Minibinder mutations against PhnG

The target is the phosphonate C-P lyase system protein PhnG from Alphaproteobacteria.

Target sequence: MTHIKPEKTNRQNWMVVLAKANWADLALLWDDFGNKPNYKILRPAETGLIMLRARTGAVGAPFNMGETTVTRSSVVSDSQIQGHAYILGRNGLHAEVAAEVDAALQDNNLHQVVMARIINPLKTAASNKKHQAQQKTAATKVDFFTLVRGED

Starting minibinder sequence: MEFTQDDLREFIEESEEDDEAADIAREILSKGLEIVIRNAFSEIDPDDSWALMVVVLSEFLDR

Backbone model:
Amino acid sequence: MTHIKPEKTNRQNWMVVLAKANWADLALLWDDFGNKPNYKILRPAETGLIMLRARTGAVGAPFNMGETTVTRSSVVSDSQIQGHAYILGRNGLHAEVAAEVDAALQDNNLHQVVMARIINPLKTAASNKKHQAQQKTAATKVDFFTLVRGED
Amino acid sequence: MEFTQDDLREFIEESEEDDEAADIAREILSKGLEIVIRNAFSEIDPDDSWALMVVVLSEFLDR
């Protein structure tokens, strides 16, 4: 039995887009979006340092793969749909808006319009920034797991 | 929190075949690595941990 999933409804992908989004862009797009559901806070925004380490099973000492700052929030809509977000950085409003957008994307009535008006523009902006960073390629050494900065 | 090889397999199974974050998880798994995410959050339920893992792994995918 084949799992069928609309390509633009993959929640993992839109969570990544929201997590790395430029806050000013996200805020303007969401403020301009009409007819948003009402939301209640389930988990107030909280910021934490995330350290990523790895270990080969029997053969190696642990090593650092990288560090990043993450802020999380969770909301519930008046339609009882929960939205969750972990975003890169320390911005609590970014985390709350990302959680609201995640909830809206899980609403069949809003999914396509939120993808078109919020997620797709943010994906384009992220893609453009990645191309600019790659063209700026210093033939320099960088740590293998250096964080890729978002647009903030 | 720690993500064992079993946790990575579960993440991969829940992901689309061509998900870029899942591709990094497959590479980590193929190398026999286990991942430790150290965080300052006061409460992380196991059911919430995959969302954090997706964000963290995707950040390293862009490198």

All structures and binding changes here are computed, by a model that evaluates predicted interfaces, and none is measured.

Mutant 1. L52E gives a large predicted loss against the starting design, which remains the current lead. Binder L52, in helix 3, rests against I50, V70 and Y86 on the target's sheet. With glutamate there, the model cannot place the binder reliably. The likely cause is the cost of taking a charge out of water and setting it on a mostly nonpolar patch.

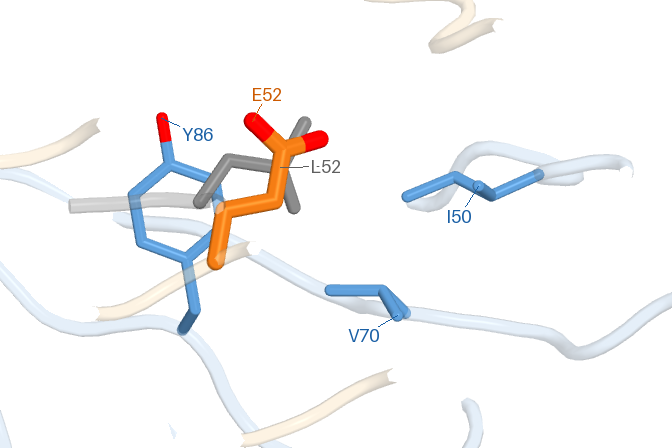
L52E beside target I50, V70 and Y86, with the old side chain in gray, the new one in orange and the target's residues in blue. Here and below, any dashes link polar atoms that lie close in one sampled model; a bond that most other predictions lack is treated as absent in the text.

Mutant 2. D48P+V56A also brings a large predicted loss. Both positions are in helix 3, where D48 forms a salt bridge with target R43 and V56 contacts target L52. The mutant's binding mode is uncertain. Proline removes the charge and may disturb the helix, while alanine offers less nonpolar surface than valine, but their effects cannot be separated.

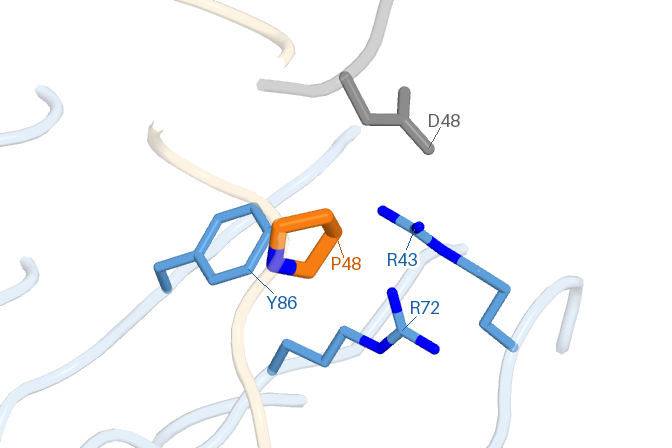
D48P near target R43, R72 and Y86, with the mutant overlaid on the earlier design's pose.

Mutant 3. F41D results in a predicted loss. From a binder loop, F41 lies against target E46, G48, I50, V70, R72 and Y86, whereas aspartate only grazes G48 and L49. Binder L52 loses target I50, and the backbone hydrogen bond from binder E43 to target R72 disappears. New contacts form, including a salt bridge between binder D45 and target R43, but they apparently cannot replace the broad surface of the ring.

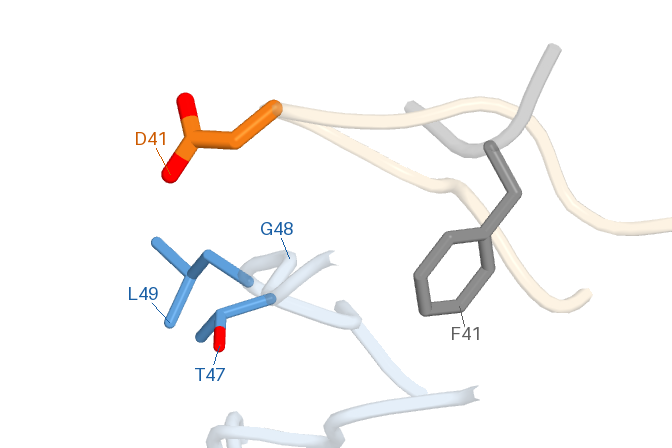
F41D near target T47, G48 and L49, with the old binder overlaid on the new pose.

Mutant 4. For L52F, the result is a predicted loss. Phenylalanine keeps this helix 3 position against target I50 and Y86 but gives up V70, and binder V56 loses target L52. Binder L33 and E59 pick up target M65 and T68, respectively, without making up the difference. Nonpolar character alone seems insufficient here, and the rigid ring probably fits less well than leucine.

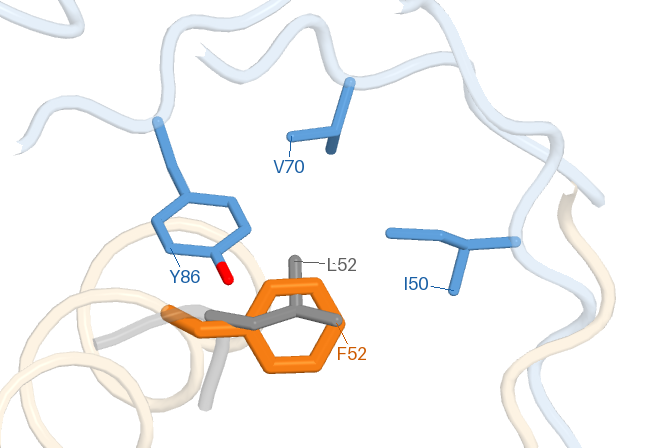
L52F beside target I50, V70 and Y86.

Mutant 5. E34S leaves predicted binding about the same. In binder strand 2, E34 meets target R55 through both backbone hydrogen bonding and a salt bridge. Serine keeps the backbone pairing and drops the salt bridge, which suggests that the charge pair adds little. The current lead keeps E34.

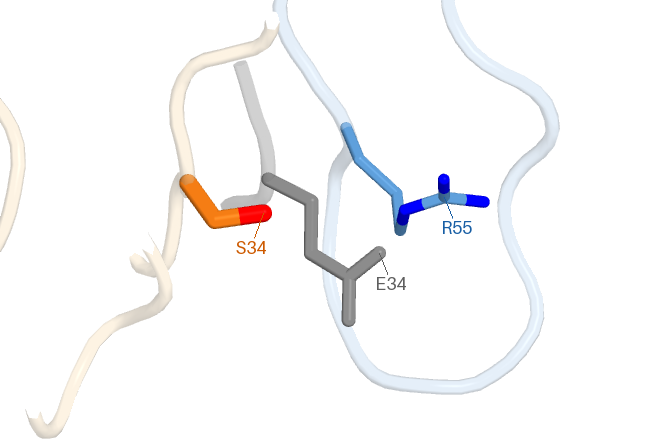
E34S beside target R55.

Mutant 6. R63Q makes no appreciable predicted difference and is not kept. R63, the binder's last residue, only brushes target G66 and F144, and glutamine has no persistent partner. There seems to be little interaction to lose at this end of the chain.

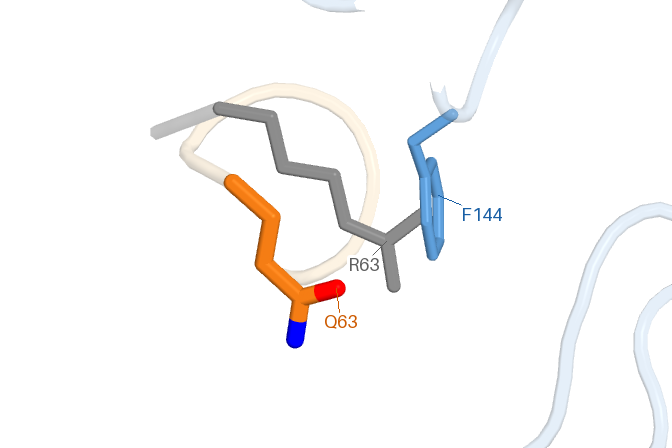
R63Q near target F144, with the old binder overlaid on the new pose.

Mutant 7. D19S+D62S is predicted to be level with the current lead and is set aside. Both are loop positions. D19 is only marginally in contact with target N10 and N13, and serine stays near N13. At position 62, serine gives up the salt bridge with target K20, but binder E20 forms one with that lysine, which may compensate.

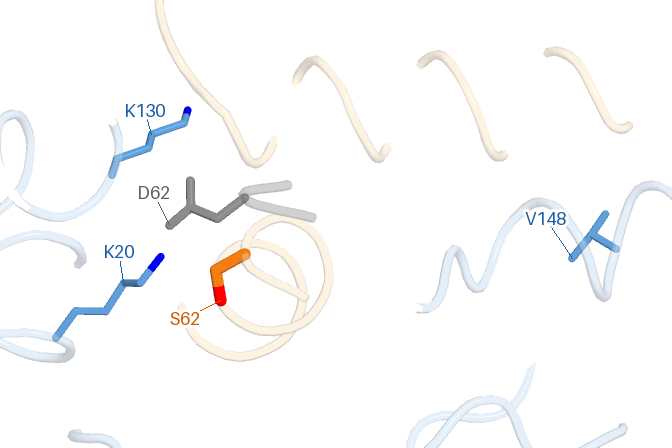
D62S with target K20, K130 and V148.

Mutant 8. With I35T there is a predicted loss. I35, in strand 2, sits against target L52 and A54, and the threonine mutant has no dependable docked structure. Threonine keeps the beta branching that suits a strand, but it is smaller and carries a hydroxyl. The loss therefore probably reflects a need for nonpolar surface beside the paired backbones.

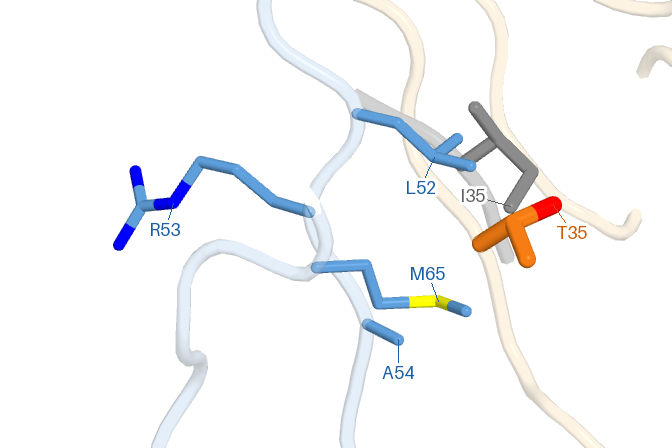
I35T near target L52, R53, A54 and M65.

Mutant 9. F41N+L52I produces a predicted loss. Loop residue F41 and helix 3 residue L52 share target I50, V70 and Y86, and with both changed the binder's placement is uncertain. Asparagine puts a small polar group where the ring was, and isoleucine moves the branch closer to the backbone. The first change resembles F41D, but neither is tested alone, so either could contribute.

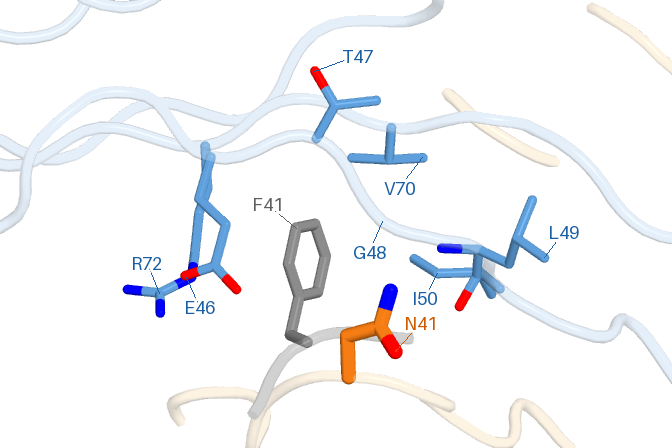
F41N near target E46, T47, G48, L49, I50, V70 and R72.

Mutant 10. V56L comes out as a predicted loss. In helix 3, valine contacts target L52, while leucine meets target I50 instead, and binder A51 loses its contact with target Y86. The longer side chain may shift how the helix lies on the sheet, so the added nonpolar bulk does not translate into a better fit.

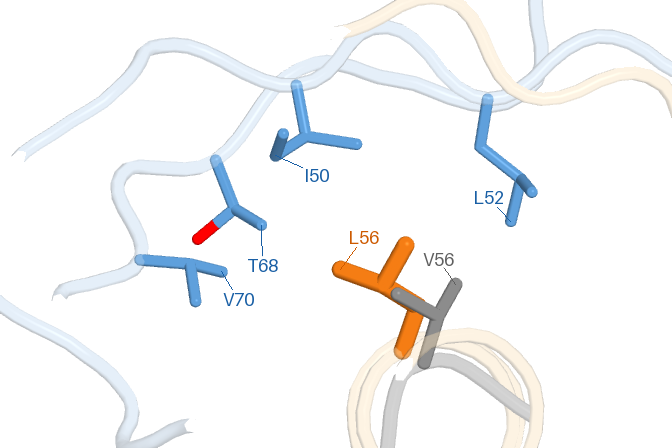
V56L among target I50, L52, T68 and V70.

Mutant 11. F41K leads to a large predicted loss. In place of the loop ring's contacts, from target E46 to Y86, there is no trustworthy model of the complex. Lysine could in principle pair with target E46, but it would also bring positive charge near R72 and cover I50 and V70 poorly. With both aspartate and lysine unfavorable, the site appears to prefer a broad, uncharged side chain.

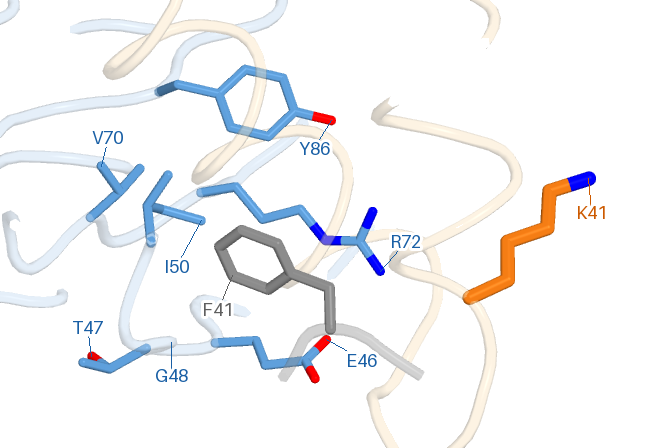
F41K near target E46, T47, G48, I50, V70, R72 and Y86, with the mutant overlaid on the earlier design's pose.

Mutant 12. V36D+W50F shows essentially no predicted change. In strand 2, aspartate preserves the backbone pairing that valine has with target R53. In helix 3, W50 lies against target R11 and M15, while the smaller phenylalanine meets Q12. Binder E14, E20 and S42 gain contacts with target T9, K20 and R72, respectively, but binder D48 loses its salt bridge with target R43 and binder A51 loses target Y86. These shifts may cancel, and neither mutation is kept.

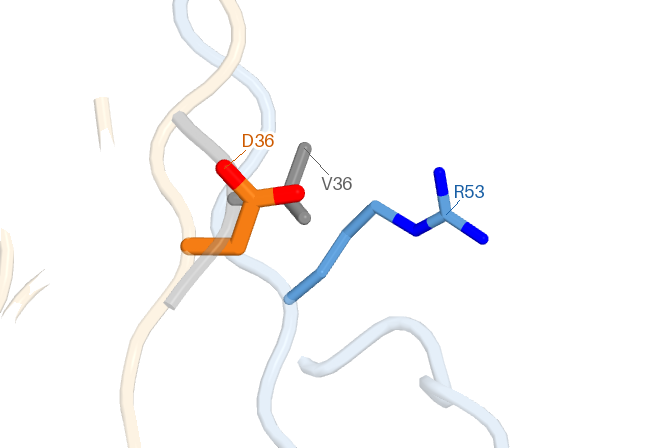
V36D beside target R53.

Mutant 13. V36E+D48E gives a predicted gain and becomes the current lead. In strand 2, E36 retains the backbone pairing with target R53 and now also lies against that residue. In helix 3, E48 keeps the salt bridge with target R43, adds contact with H84 and Y86, and hydrogen bonds to Y86. Glutamate's extra reach plausibly helps, though neither mutation can be credited alone. Binder R38 also gains contact with target R53, binder E20 forms a salt bridge with target K20, and binder S42 takes over from E43 in hydrogen bonding to target R72.

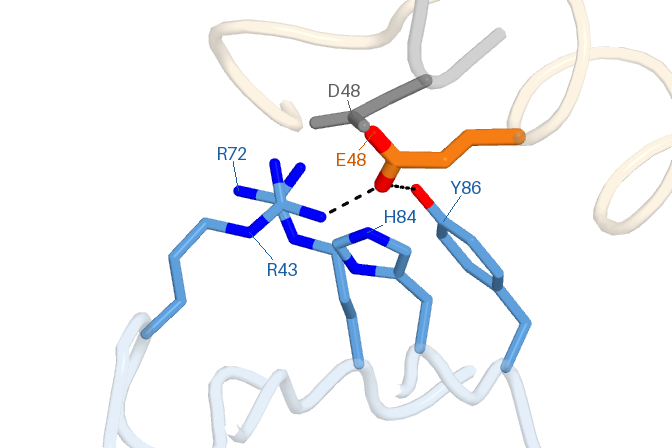
D48E with target R43, R72, H84 and Y86.

Mutant 14. L33Q+F41W registers a predicted loss against the new lead. Position 33, in strand 2, has only glancing contacts near target T56 and F63 with either side chain. In the loop, tryptophan retains most of phenylalanine's partners and hydrogen bonds to target E46, but no longer contacts T47. Binder L52 loses target I50, and binder D19 loses target N13. The larger ring may crowd the neighboring helix, although glutamine could also be responsible.

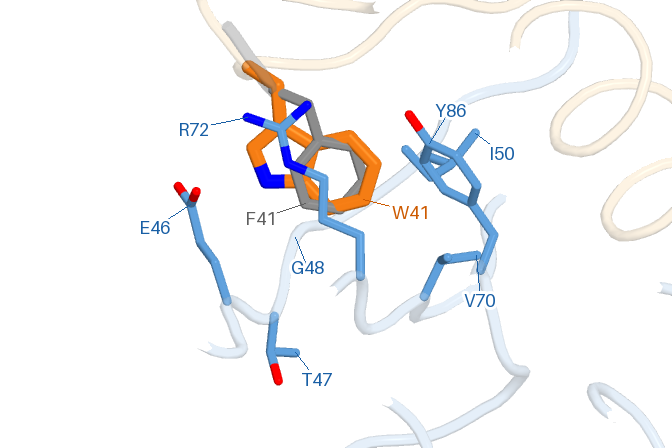
F41W among target E46, T47, G48, I50, V70, R72 and Y86.

Mutant 15. L57A yields a predicted gain and is carried into the current lead. Leucine at this helix 3 position contacts target L52, which alanine scarcely reaches. Meanwhile binder I37 gains target L52, binder W50 gains target Q12 and binder V55 gains target V16, although the salt bridge from binder D62 to target K20 is lost. Removing bulk may let the surrounding residues settle closer, since the alanine's own contacts do not explain the result.

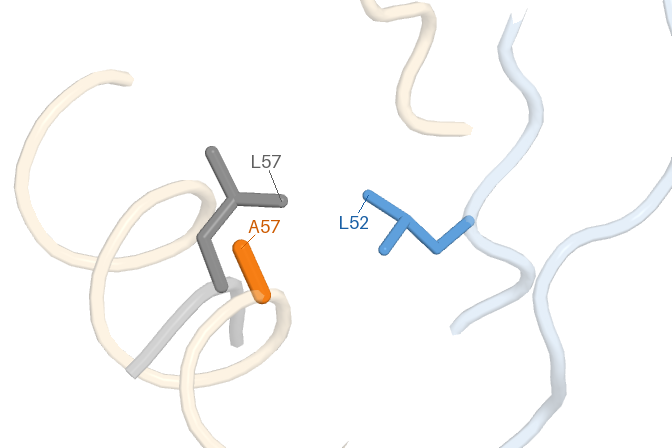
L57A beside target L52.

Mutant 16. V55I brings a predicted gain, and the current lead now carries it alongside V36E+D48E+L57A. Both side chains reach from helix 3 to target V16, A19 and L88, where a target helix meets the sheet. With the partners unchanged, isoleucine's extra carbon probably fills this nonpolar space more completely. Elsewhere, binder I35 gains contact with target A54, and binder D47 trades a backbone hydrogen bond to target Q12 for closer packing against it.

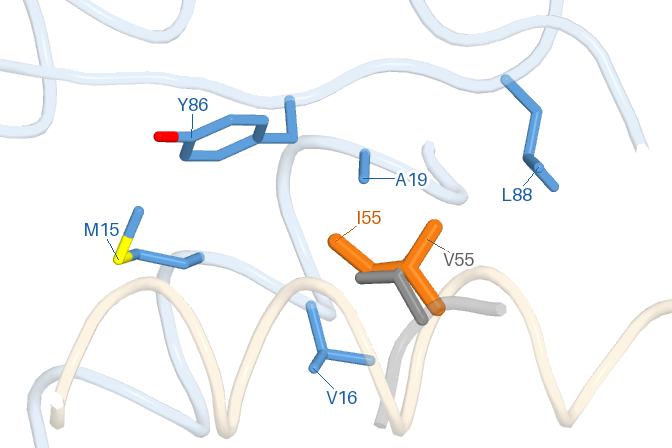
V55I among target M15, V16, A19, Y86 and L88.

Mutant 17. Q5L has no clear predicted effect and is not adopted. Q5, in helix 1, has no lasting contact with the target, and leucine only skims target G57. Binder E48 gains a salt bridge with target R11, while binder I35 loses target A54 and binder D47 rearranges against target Q12. Position 5 seems too peripheral for a nonpolar side chain to help.

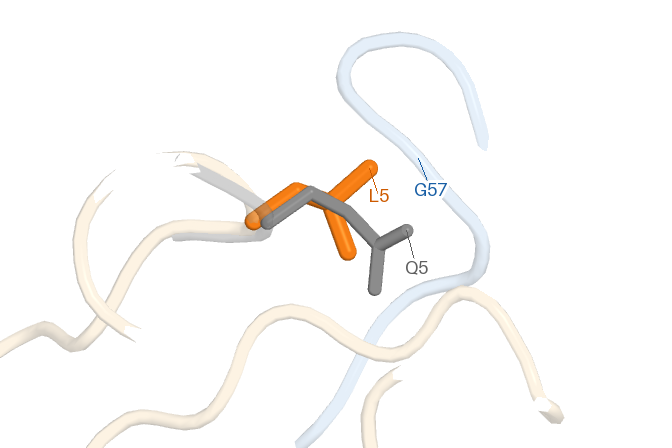
Q5L near target G57.

Mutant 18. For I12V+F60L, predicted binding is roughly unchanged, so the current lead stands. Position 12, in helix 1, stays clear of the target with either residue. In helix 3, leucine keeps the contacts of F60 with target M65, G66 and E67 and adds target L52. Binder R63 gains a hydrogen bond to the backbone of target E67, but binder I35 loses target A54 and M65, and binder D23 loses its salt bridge with target K130. An aromatic ring does not appear essential at position 60.

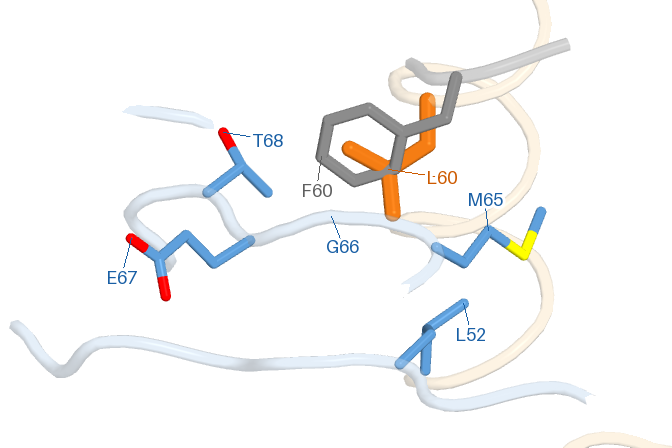
F60L with target L52, M65, G66, E67 and T68.

Mutant 19. E34D is neutral in the prediction and is not kept. The shorter acid in strand 2 preserves the backbone pairing and salt bridge with target R55 but no longer reaches G57. Binder I35 and I37 lose nonpolar contacts, while binder F60 gains target L52 and binder D47 forms a salt bridge with target R11. As with E34S, the side chain here seems to matter little while the backbone pairing holds.

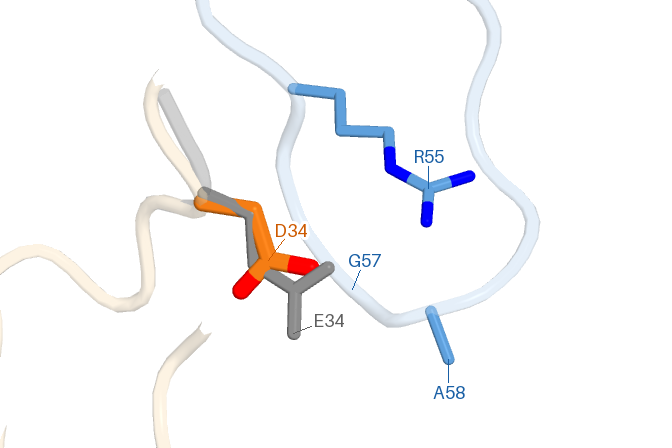
E34D near target R55, G57 and A58.

The best design is mutant 16, which carries V36E+D48E+V55I+L57A. It shows a large predicted gain over the start, and its interface is modelled with confidence.

Final sequence: MEFTQDDLREFIEESEEDDEAADIAREILSKGLEIEIRNAFSEIDPDESWALMVIVASEFLDR

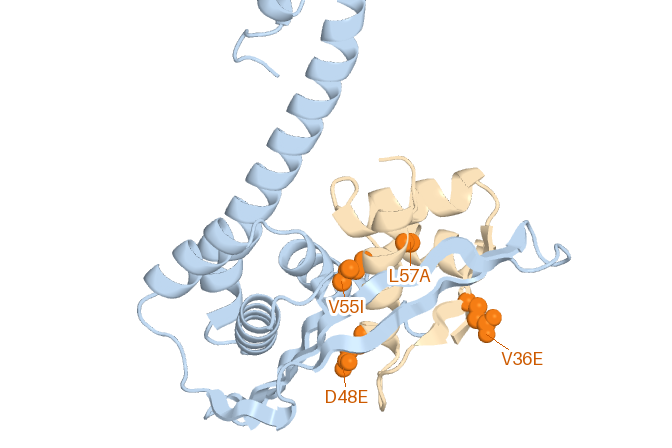
The whole final complex, with the target in pale blue, the binder in pale orange and the side chains that differ from the start as orange spheres.

The predictions favor a binder that pairs a strand with the edge of PhnG's sheet and covers the adjoining nonpolar face with a loop and a helix. Binder G32, E34, E36 and R38 make the backbone hydrogen bonds to target G57, R55, R53 and M51, respectively. The side chain at 34 can vary, while 35 favors nonpolar isoleucine against target L52, A54 and M65.

On the sheet face, the predictions favor phenylalanine at binder 41 and leucine at 52, both over target I50, V70 and Y86. Helix 3 is sensitive to size, preferring isoleucine at 55 against target V16, A19 and L88, valine at 56 and the small alanine at 57. Position 60 appears to accept either phenylalanine or leucine. Glutamates at 36 and 48 are favored as a pair, and in the final model E48 lies against target H84 and Y86, hydrogen bonding to the tyrosine.

The changes predicted to weaken binding, and so the ones to avoid, are a charge at binder 41 or 52, polar threonine at 35, and extra bulk at 52 or 56. The combination of proline at 48 and alanine at 56 is also strongly disfavored. The mutations tried at positions 5, 12, 19, 62 and 63 make little predicted difference.